# A minibinder for a PadR-like transcriptional regulator

Our target is a PadR-like family transcriptional regulator from Micrococcaceae.

Here is its sequence: MTCLSSVLDYIGMSDPSDASDAGLPESQWPSDWLRAALGLAALKALSAGPSYGYAMIGELADAGLGQVKGGTLYPLLNRFEKAGLIATEWGPGDGGPGRKYFSLTAAGRSFLKEQSRDWARFAATVTDYLAPEGTLQP

And here is the starting minibinder: GPFTREDMRRALRLYMRSQGRSDASGPIAALDDALREARSVEDFAERFFARLEDALEAQGFTPEEIDGALSVMSLLEPYMPDVWEGR

Folding the sequences together gives this model.
């Protein structure tokens, strides 16, 4: 599970005692679950092409991950940029001031692919372990 | 010298004035409250941006304007360790 740990390190959640719920949305999911998935979800939101914070927030909400605040998303994206997983460029805003646009680097695409595979294995492992005795595996 | 808390307050006042707002008390409180509450520099950044977003909403900034403000303020994130260490 080195990939999951790596995502948690990038988003500053390696020590739960340092974790903050500030800026995490009200949602149907426990905040610890959202916190664990948010980094991958943010990178996934960039997989179809460059985007900006407000648009990414909308995409995550449409995916059922709740209304993530910009105050949560921007520090995370800055850490991904520092790690070389995304790149930034300034561009025009729609009817407003300029805004920061984000895109995946080659390293970011590789990271997203590997982490998504590991997440799928982790989720399946947990689901299988939690299944009632006698449930057939899919 | 290192980037200080007062440098960051000045940046917030200049940004708010650039947006036609003379009152930066909300954003400054966001900075001061985040520094007081945080347990690490990463926690400080997260708290600051969240509180700043709330302060801008309270002053009637639109979602697009808030996105722009957070984009600009993110340029200060590399200096936040200096602010944290000098708290």
């Amino acid at each position: 599970m080195t990939c999951l740990s790596s995502v948690l390190d990038y988003i500053g959640m390696s020590d739960p005692s340092d974790a903050s719920d500030a800026g995490l949305p009200e949602s149907q999911w426990p905040s610890d679950w959202l916190r664990a998935a948010l980094g991958l979800a943010a990178l996934k939101a960039l997989s179809a092409g460059p985007s900006y914070g407000y648009a990414m927030i909308g995409e995550l909400a449409d995916a059922g991950l709740g209304q993530v605040k910009g105050g949560t998303l921007y520090p995370l994206l800055n850490r991904f940029e520092k790690a070389g997983l995304i790149a930034t460029e300034w561009g025009p805003g729609d009817g407003g001031p300029g805004r920061k646009y984000f895109s995946l680097t080659a390293a970011g695409r590789s990271f997203l692919k590997e982490q998504s595979r590991d997440w799928a294995r982790f989720a399946a492992t947990v689901t299988d372990y939690l299944a009632p005795e006698g449930t057939l595996q899919p | 010298g290192p980037f200080t808390r007062e440098d960051m307050r000045r940046a917030l006042r200049l940004y708010m004035r650039s947006q036609g707002r003379s009152d930066a008390s909300g954003p400054i409180a966001a900075l001061d409250d985040a520094l007081r509450e945080a347990r690490s520099v990463e926690d400080f950044a997260e708290r600051f941006f969240a509180r700043l977003e709330d302060a801008l909403e309270a002053q009637g900034f639109t979602p697009e304007e808030i996105d722009g403000a957070l984009s600009v303020m993110s340029l200060l994130e590399p200096y936040m360790p200096d602010v944290w260490e000098g708290r």

Every structure and effect here is predicted, and nothing rests on measured binding.

## Binder helix 3 near target G71

We begin with E46Q, in helix 3 of the binder. With this mutation, predicted binding appears unaffected. Glutamate only grazes target G71, P75 and R79, and glutamine is just as loosely engaged, so the charge seems to matter little in this setting. We keep E46.

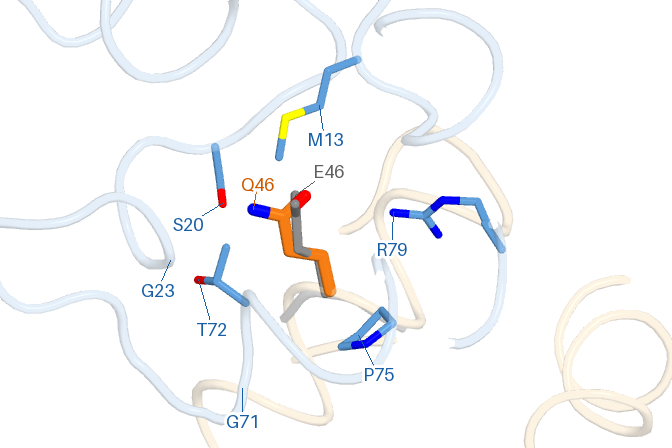
E46Q near target G71, P75 and R79, with the old side chain gray, the new one orange and the target's residues blue. Throughout, dashed lines are the polar contacts of just the one model drawn; some don't hold up in repeat predictions, and the text doesn't count them.

Next we evaluate E53Y, and the computed verdict is unfavorable. E53 rests against target K69 and G70 and hydrogen-bonds to the backbone of G70 and G71. With tyrosine, the binder cannot be placed reliably. Glycines leave their backbone accessible, and a bulky ring is probably a poor substitute for a carboxylate there.

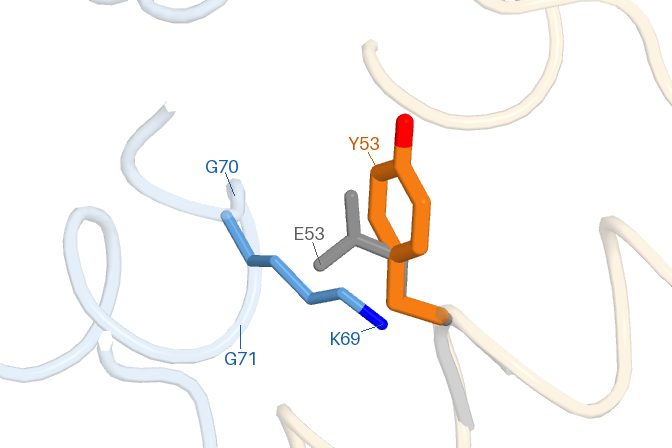
E53Y laid onto the earlier pose, with target K69, G70 and G71.

## Binder helix 4 beside target Y74

The S71D design is predicted to bind far more loosely than the best design so far, still our starting sequence. Serine touches target W90 and hydrogen-bonds to Y74 and the K100 backbone. Aspartate yields no dependable complex, perhaps because a charge is costly to bury among these aromatic rings.

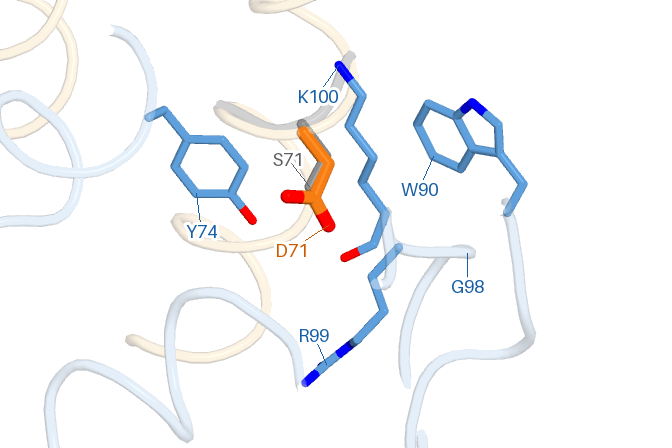
S71D laid onto the earlier pose, with target Y74, W90 and K100.

In the presence of S74F, modelled binding appears diminished. Serine hydrogen-bonds to target K100, which a phenylalanine side chain cannot do. The new arrangement is uncertain, so we can only suspect lost polarity or excess bulk.

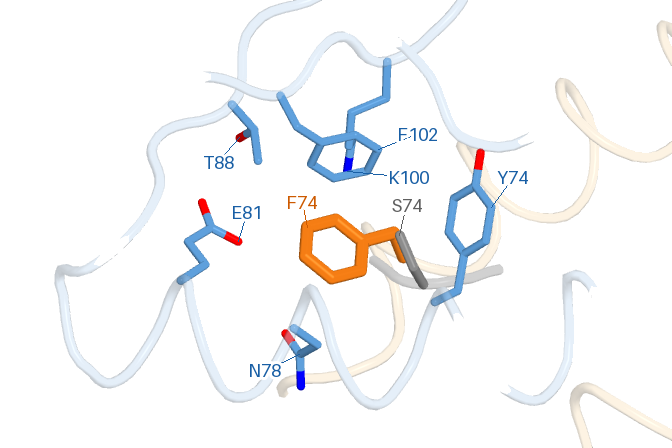
S74F among target Y74, N78, K100 and F102.

For L70K, the prediction is strongly unfavorable. Leucine lies against target G70 and Y74, while the lysine design finds no convincing position. We are probably putting a charge where a nonpolar surface is needed.

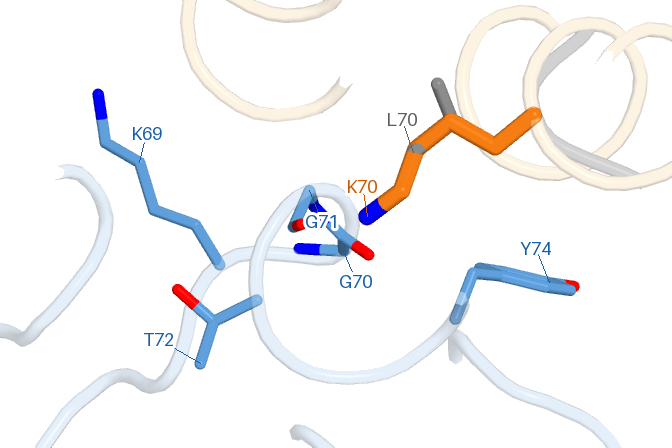
L70K laid onto the earlier pose, near target G70 and Y74.

With L70P, we expect a far looser binder than the best design so far. Again there is no trustworthy structure. Proline removes leucine's reach toward target Y74 and, lacking a backbone NH, may also disrupt helix 4.

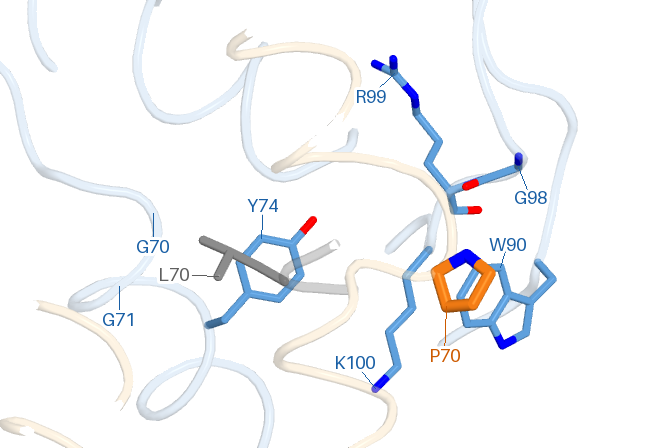
L70P laid onto the earlier pose, with target G70, Y74 and W90.

With L70A, predicted binding appears reduced. Alanine suits a helix and carries no charge, which may explain the milder penalty. Its placement is unresolved, but it is presumably too short to cover target G70 and Y74. Leucine stays.

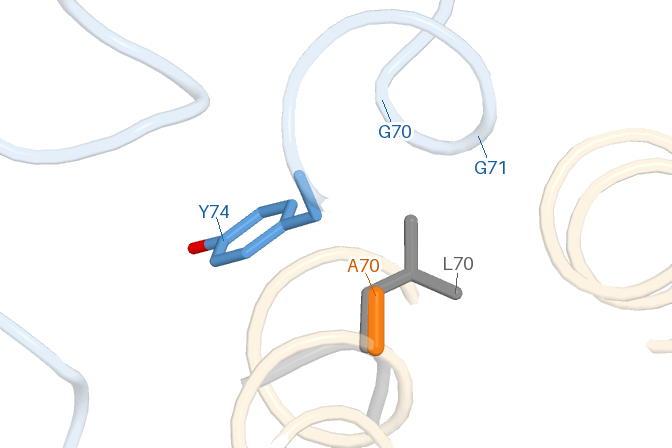
L70A laid onto the earlier pose, beside target G70, G71 and Y74.

## Binder helix 3 along target K69 to N78

Now we evaluate A45E, and the computed call is favorable. Alanine scarcely reaches target P75, whereas glutamate lies against it and hydrogen-bonds to target N78. Binder E77 gives up its own bond to N78, so the gain may come from the added packing or a better placed partner. We carry A45E forward.

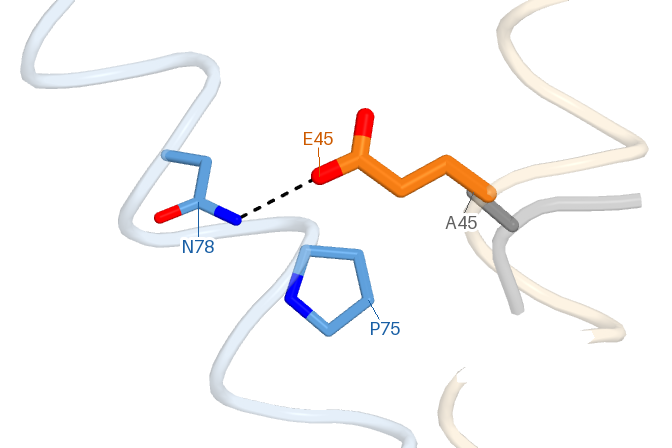
A45E with target P75 and N78.

Add E53D, and the binder is predicted to be tighter than the best design so far. Aspartate keeps the hydrogen bonds to the backbone of target G70 and G71, and the contact with K69. Its packing shifts from G70 to G71, and a hydrogen bond to target Y54 disappears. Elsewhere, binder E64 now meets target Y54, and binder E77 meets target K82. The shorter side chain plausibly lets the surfaces settle closer. We keep this mutation too.

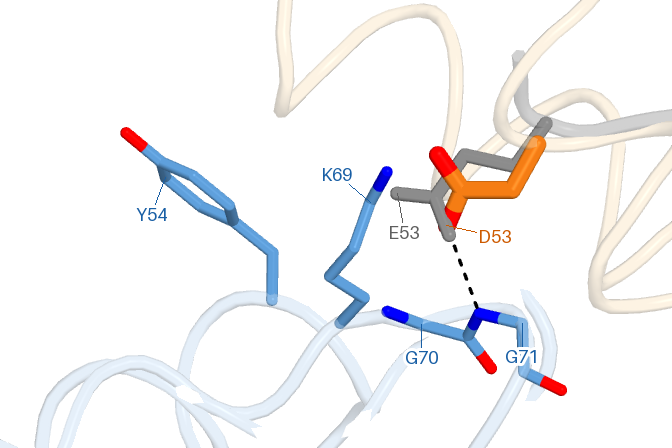
E53D with target Y54, K69, G70 and G71.

## Charged residues around the interface

In the presence of E77D, modelled binding appears unchanged. Either acid on helix 4 touches target N78 and forms a salt bridge with K82, so length seems unimportant here. E77 stays.

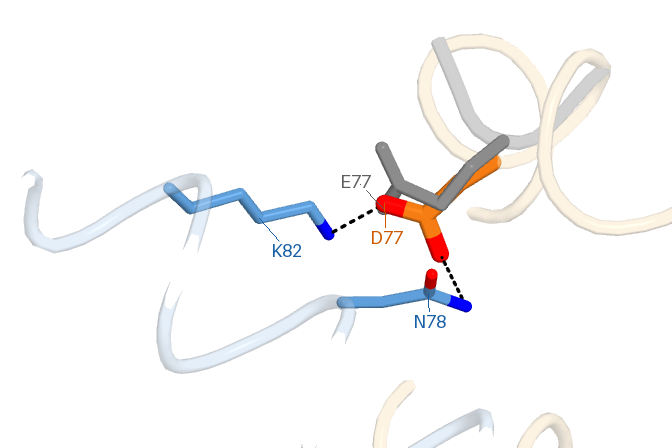
E77D with target N78 and K82.

For E64V, also in helix 4, the prediction is neutral. Valine preserves the contact with target Y54. It loses a salt bridge to target R99 but also removes a negative charge close to target D94, and these effects may cancel. We retain E64.

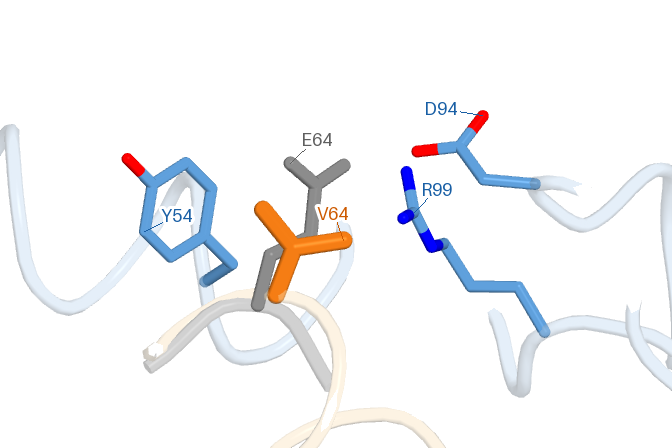
E64V with target Y54, D94 and R99.

The R39D design is expected to bind about as well as the best design so far. This loop arginine only brushes target D18, and aspartate makes no lasting contact. The position probably contributes little, and we leave it alone.

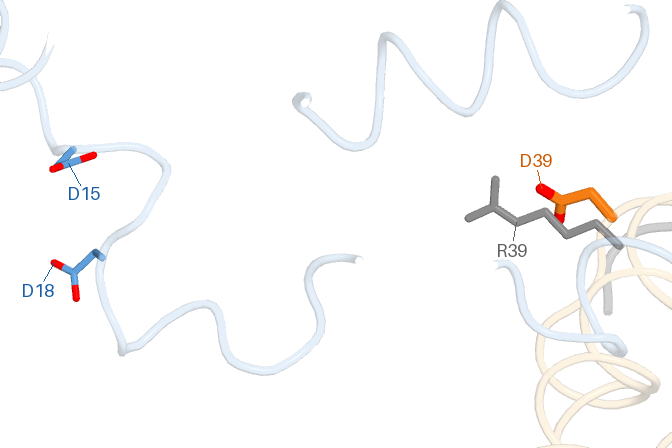
R39D near target D15 and D18.

## Binder helices 3 and 4 around target Y74

With S74W, predicted binding appears diminished. Serine touches target Y74 and hydrogen-bonds to K100. Tryptophan spreads across target Y74, L77, N78, K100 and F102, but that hydrogen bond goes, as does the packing of binder E77 against target K82. Together with phenylalanine, this suggests that a small polar residue is worth more here than a broad aromatic surface.

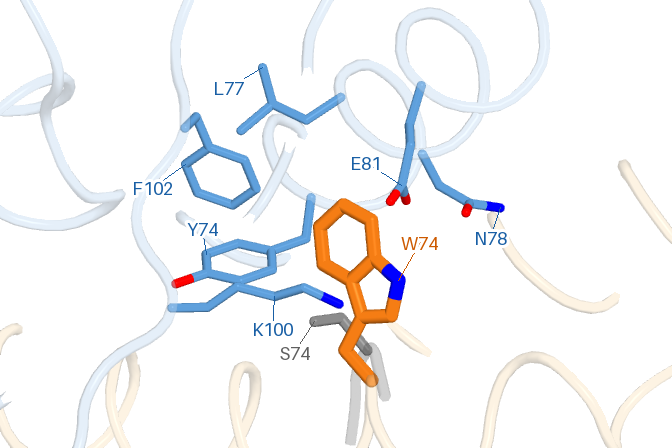
S74W among target Y74, L77, N78, K100 and F102.

We evaluate S71A, and the computed verdict is favorable. By this stage, serine touches target Y74, W90 and K100 without its earlier hydrogen bonds. Alanine stays against Y74 and K100. Shedding an unpaired hydroxyl may help, as may alanine's preference for helices. The changes elsewhere are mixed: binder E64 escapes the like charge of target D94, while binder D67 loses its salt bridge to target R99 and binder E77 its packing against target K82. We carry S71A forward.

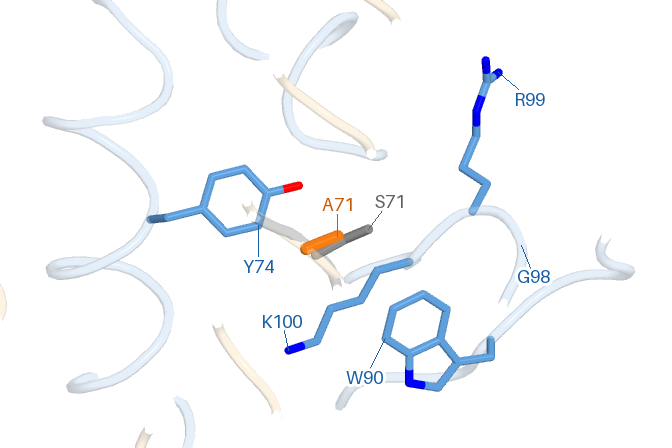
S71A with target Y74, W90 and K100.

The E46M design is predicted to be looser than the best design so far. E46 now forms a salt bridge with target R79, which it lacked when we tried glutamine. With methionine, the binder sits differently, bringing this residue against target Y74, K100 and F102. Losing the salt bridge may be the cost, although the changed pose makes a single cause hard to assign.

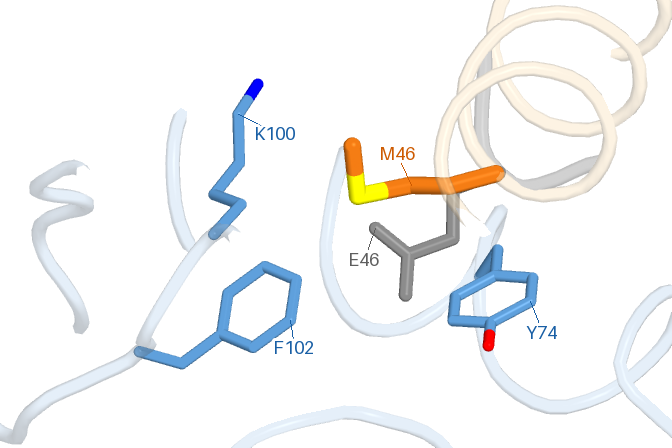
E46M with the old binder laid onto the new pose, near target Y74, K100 and F102.

In the presence of D53Q, modelled binding appears weaker. Glutamine still touches target K69 and hydrogen-bonds to the G70 and G71 backbone, but it no longer nestles against G71. Binder E42 also loses a backbone hydrogen bond with target R79. The extra length may shift helix 3.

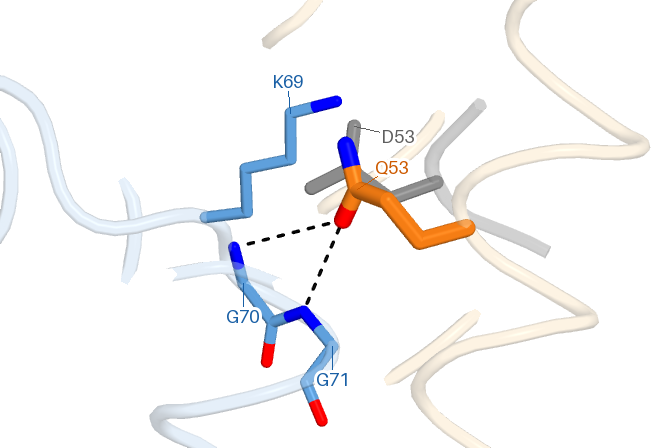
D53Q with target K69, G70 and G71.

For R47N, the prediction is strongly unfavorable. R47 has no persistent contact with the target, and the new design gives no reliable complex, so contacts do not explain this result. One possibility is that asparagine, a poor helix former, destabilizes helix 3.

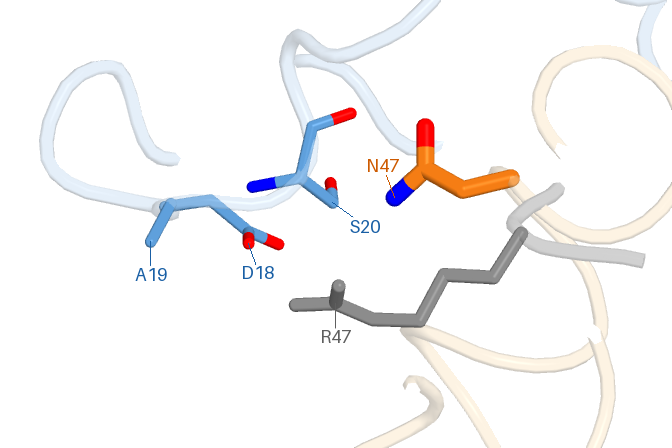
R47N laid onto the earlier pose, with target D18, A19 and S20.

With A71N, we expect binding on par with the best design so far. Asparagine keeps alanine's contacts and adds hydrogen bonds to target Y74 and the K100 backbone, while binder S74 gains a backbone hydrogen bond with K100. Against that, binder E64 trades its salt bridge to target R99 for proximity to D94, binder P63 leaves target Y54, and binder E42 loses its bond to target R79. Gains and losses seem to balance, and we keep alanine.

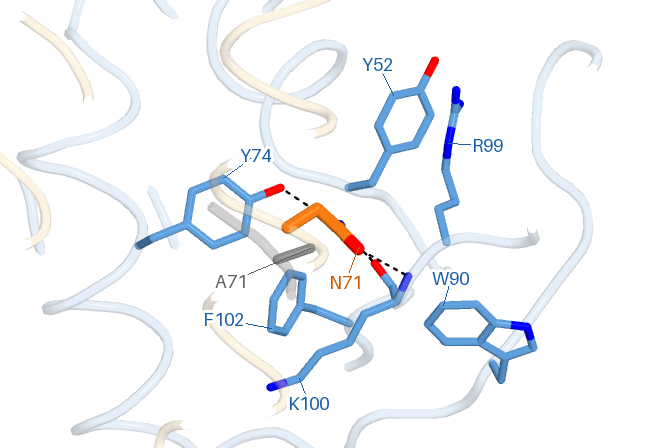
A71N among target Y74, W90, R99 and K100.

With D53E, predicted binding appears sharply diminished. Glutamate keeps the contact with target K69 and the bonds to the G70 and G71 backbone. As with glutamine, though, the packing against G71 goes, along with the bond between binder E42 and target R79. Since the charge is unchanged, length is the likely reason.

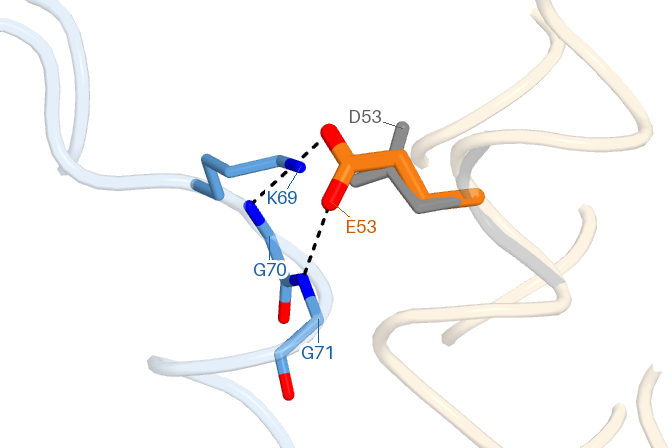
D53E with the old binder laid onto the new pose, beside target K69, G70 and G71.

## The whole interface

Our best design overall is A45E+E53D+S71A, predicted to bind far better than the start, with a confidently modelled interface.

Here is its sequence: GPFTREDMRRALRLYMRSQGRSDASGPIAALDDALREARSVEDFEERFFARLDDALEAQGFTPEEIDGALAVMSLLEPYMPDVWEGR

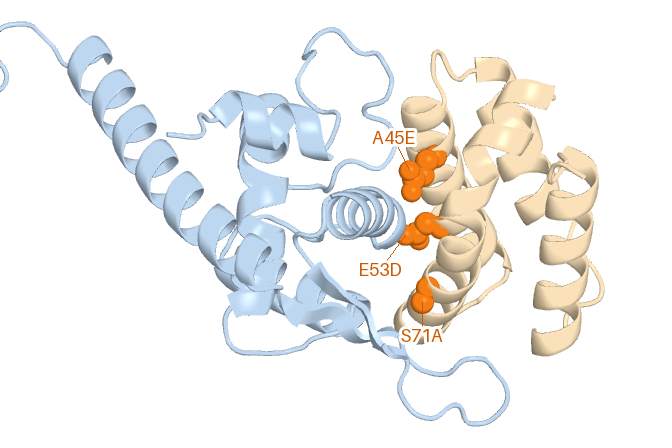
The final complex, with the target pale blue, the binder pale orange and the side chains of A45E+E53D+S71A as orange spheres.

So what does this target want? Along binder helix 3, the predictions favor acidic residues around F49, which covers target G71, Y74 and P75. Position 53 does best as a short aspartate against the glycine backbone, and position 45 as a glutamate reaching target P75 and N78. Binder E46 pairs with target R79, and binder D54 and E57 with target K69.

Along helix 4, they favor leucine at 70, an uncharged alanine or asparagine at 71, and a small serine at 74. Either acid serves at 77, and position 64 tolerates valine. Binder D67 hydrogen-bonds to target Y54 and Y74, and binder L75 meets target W90, although these positions, like 49, 54 and 57, are never varied.

The predictions argue against longer side chains at 53, lysine, proline or alanine at 70, aspartate at 71 and large aromatics at 74. They also disfavor methionine at 46 and asparagine at 47, the latter reminding us that a residue can matter without steadily touching the target.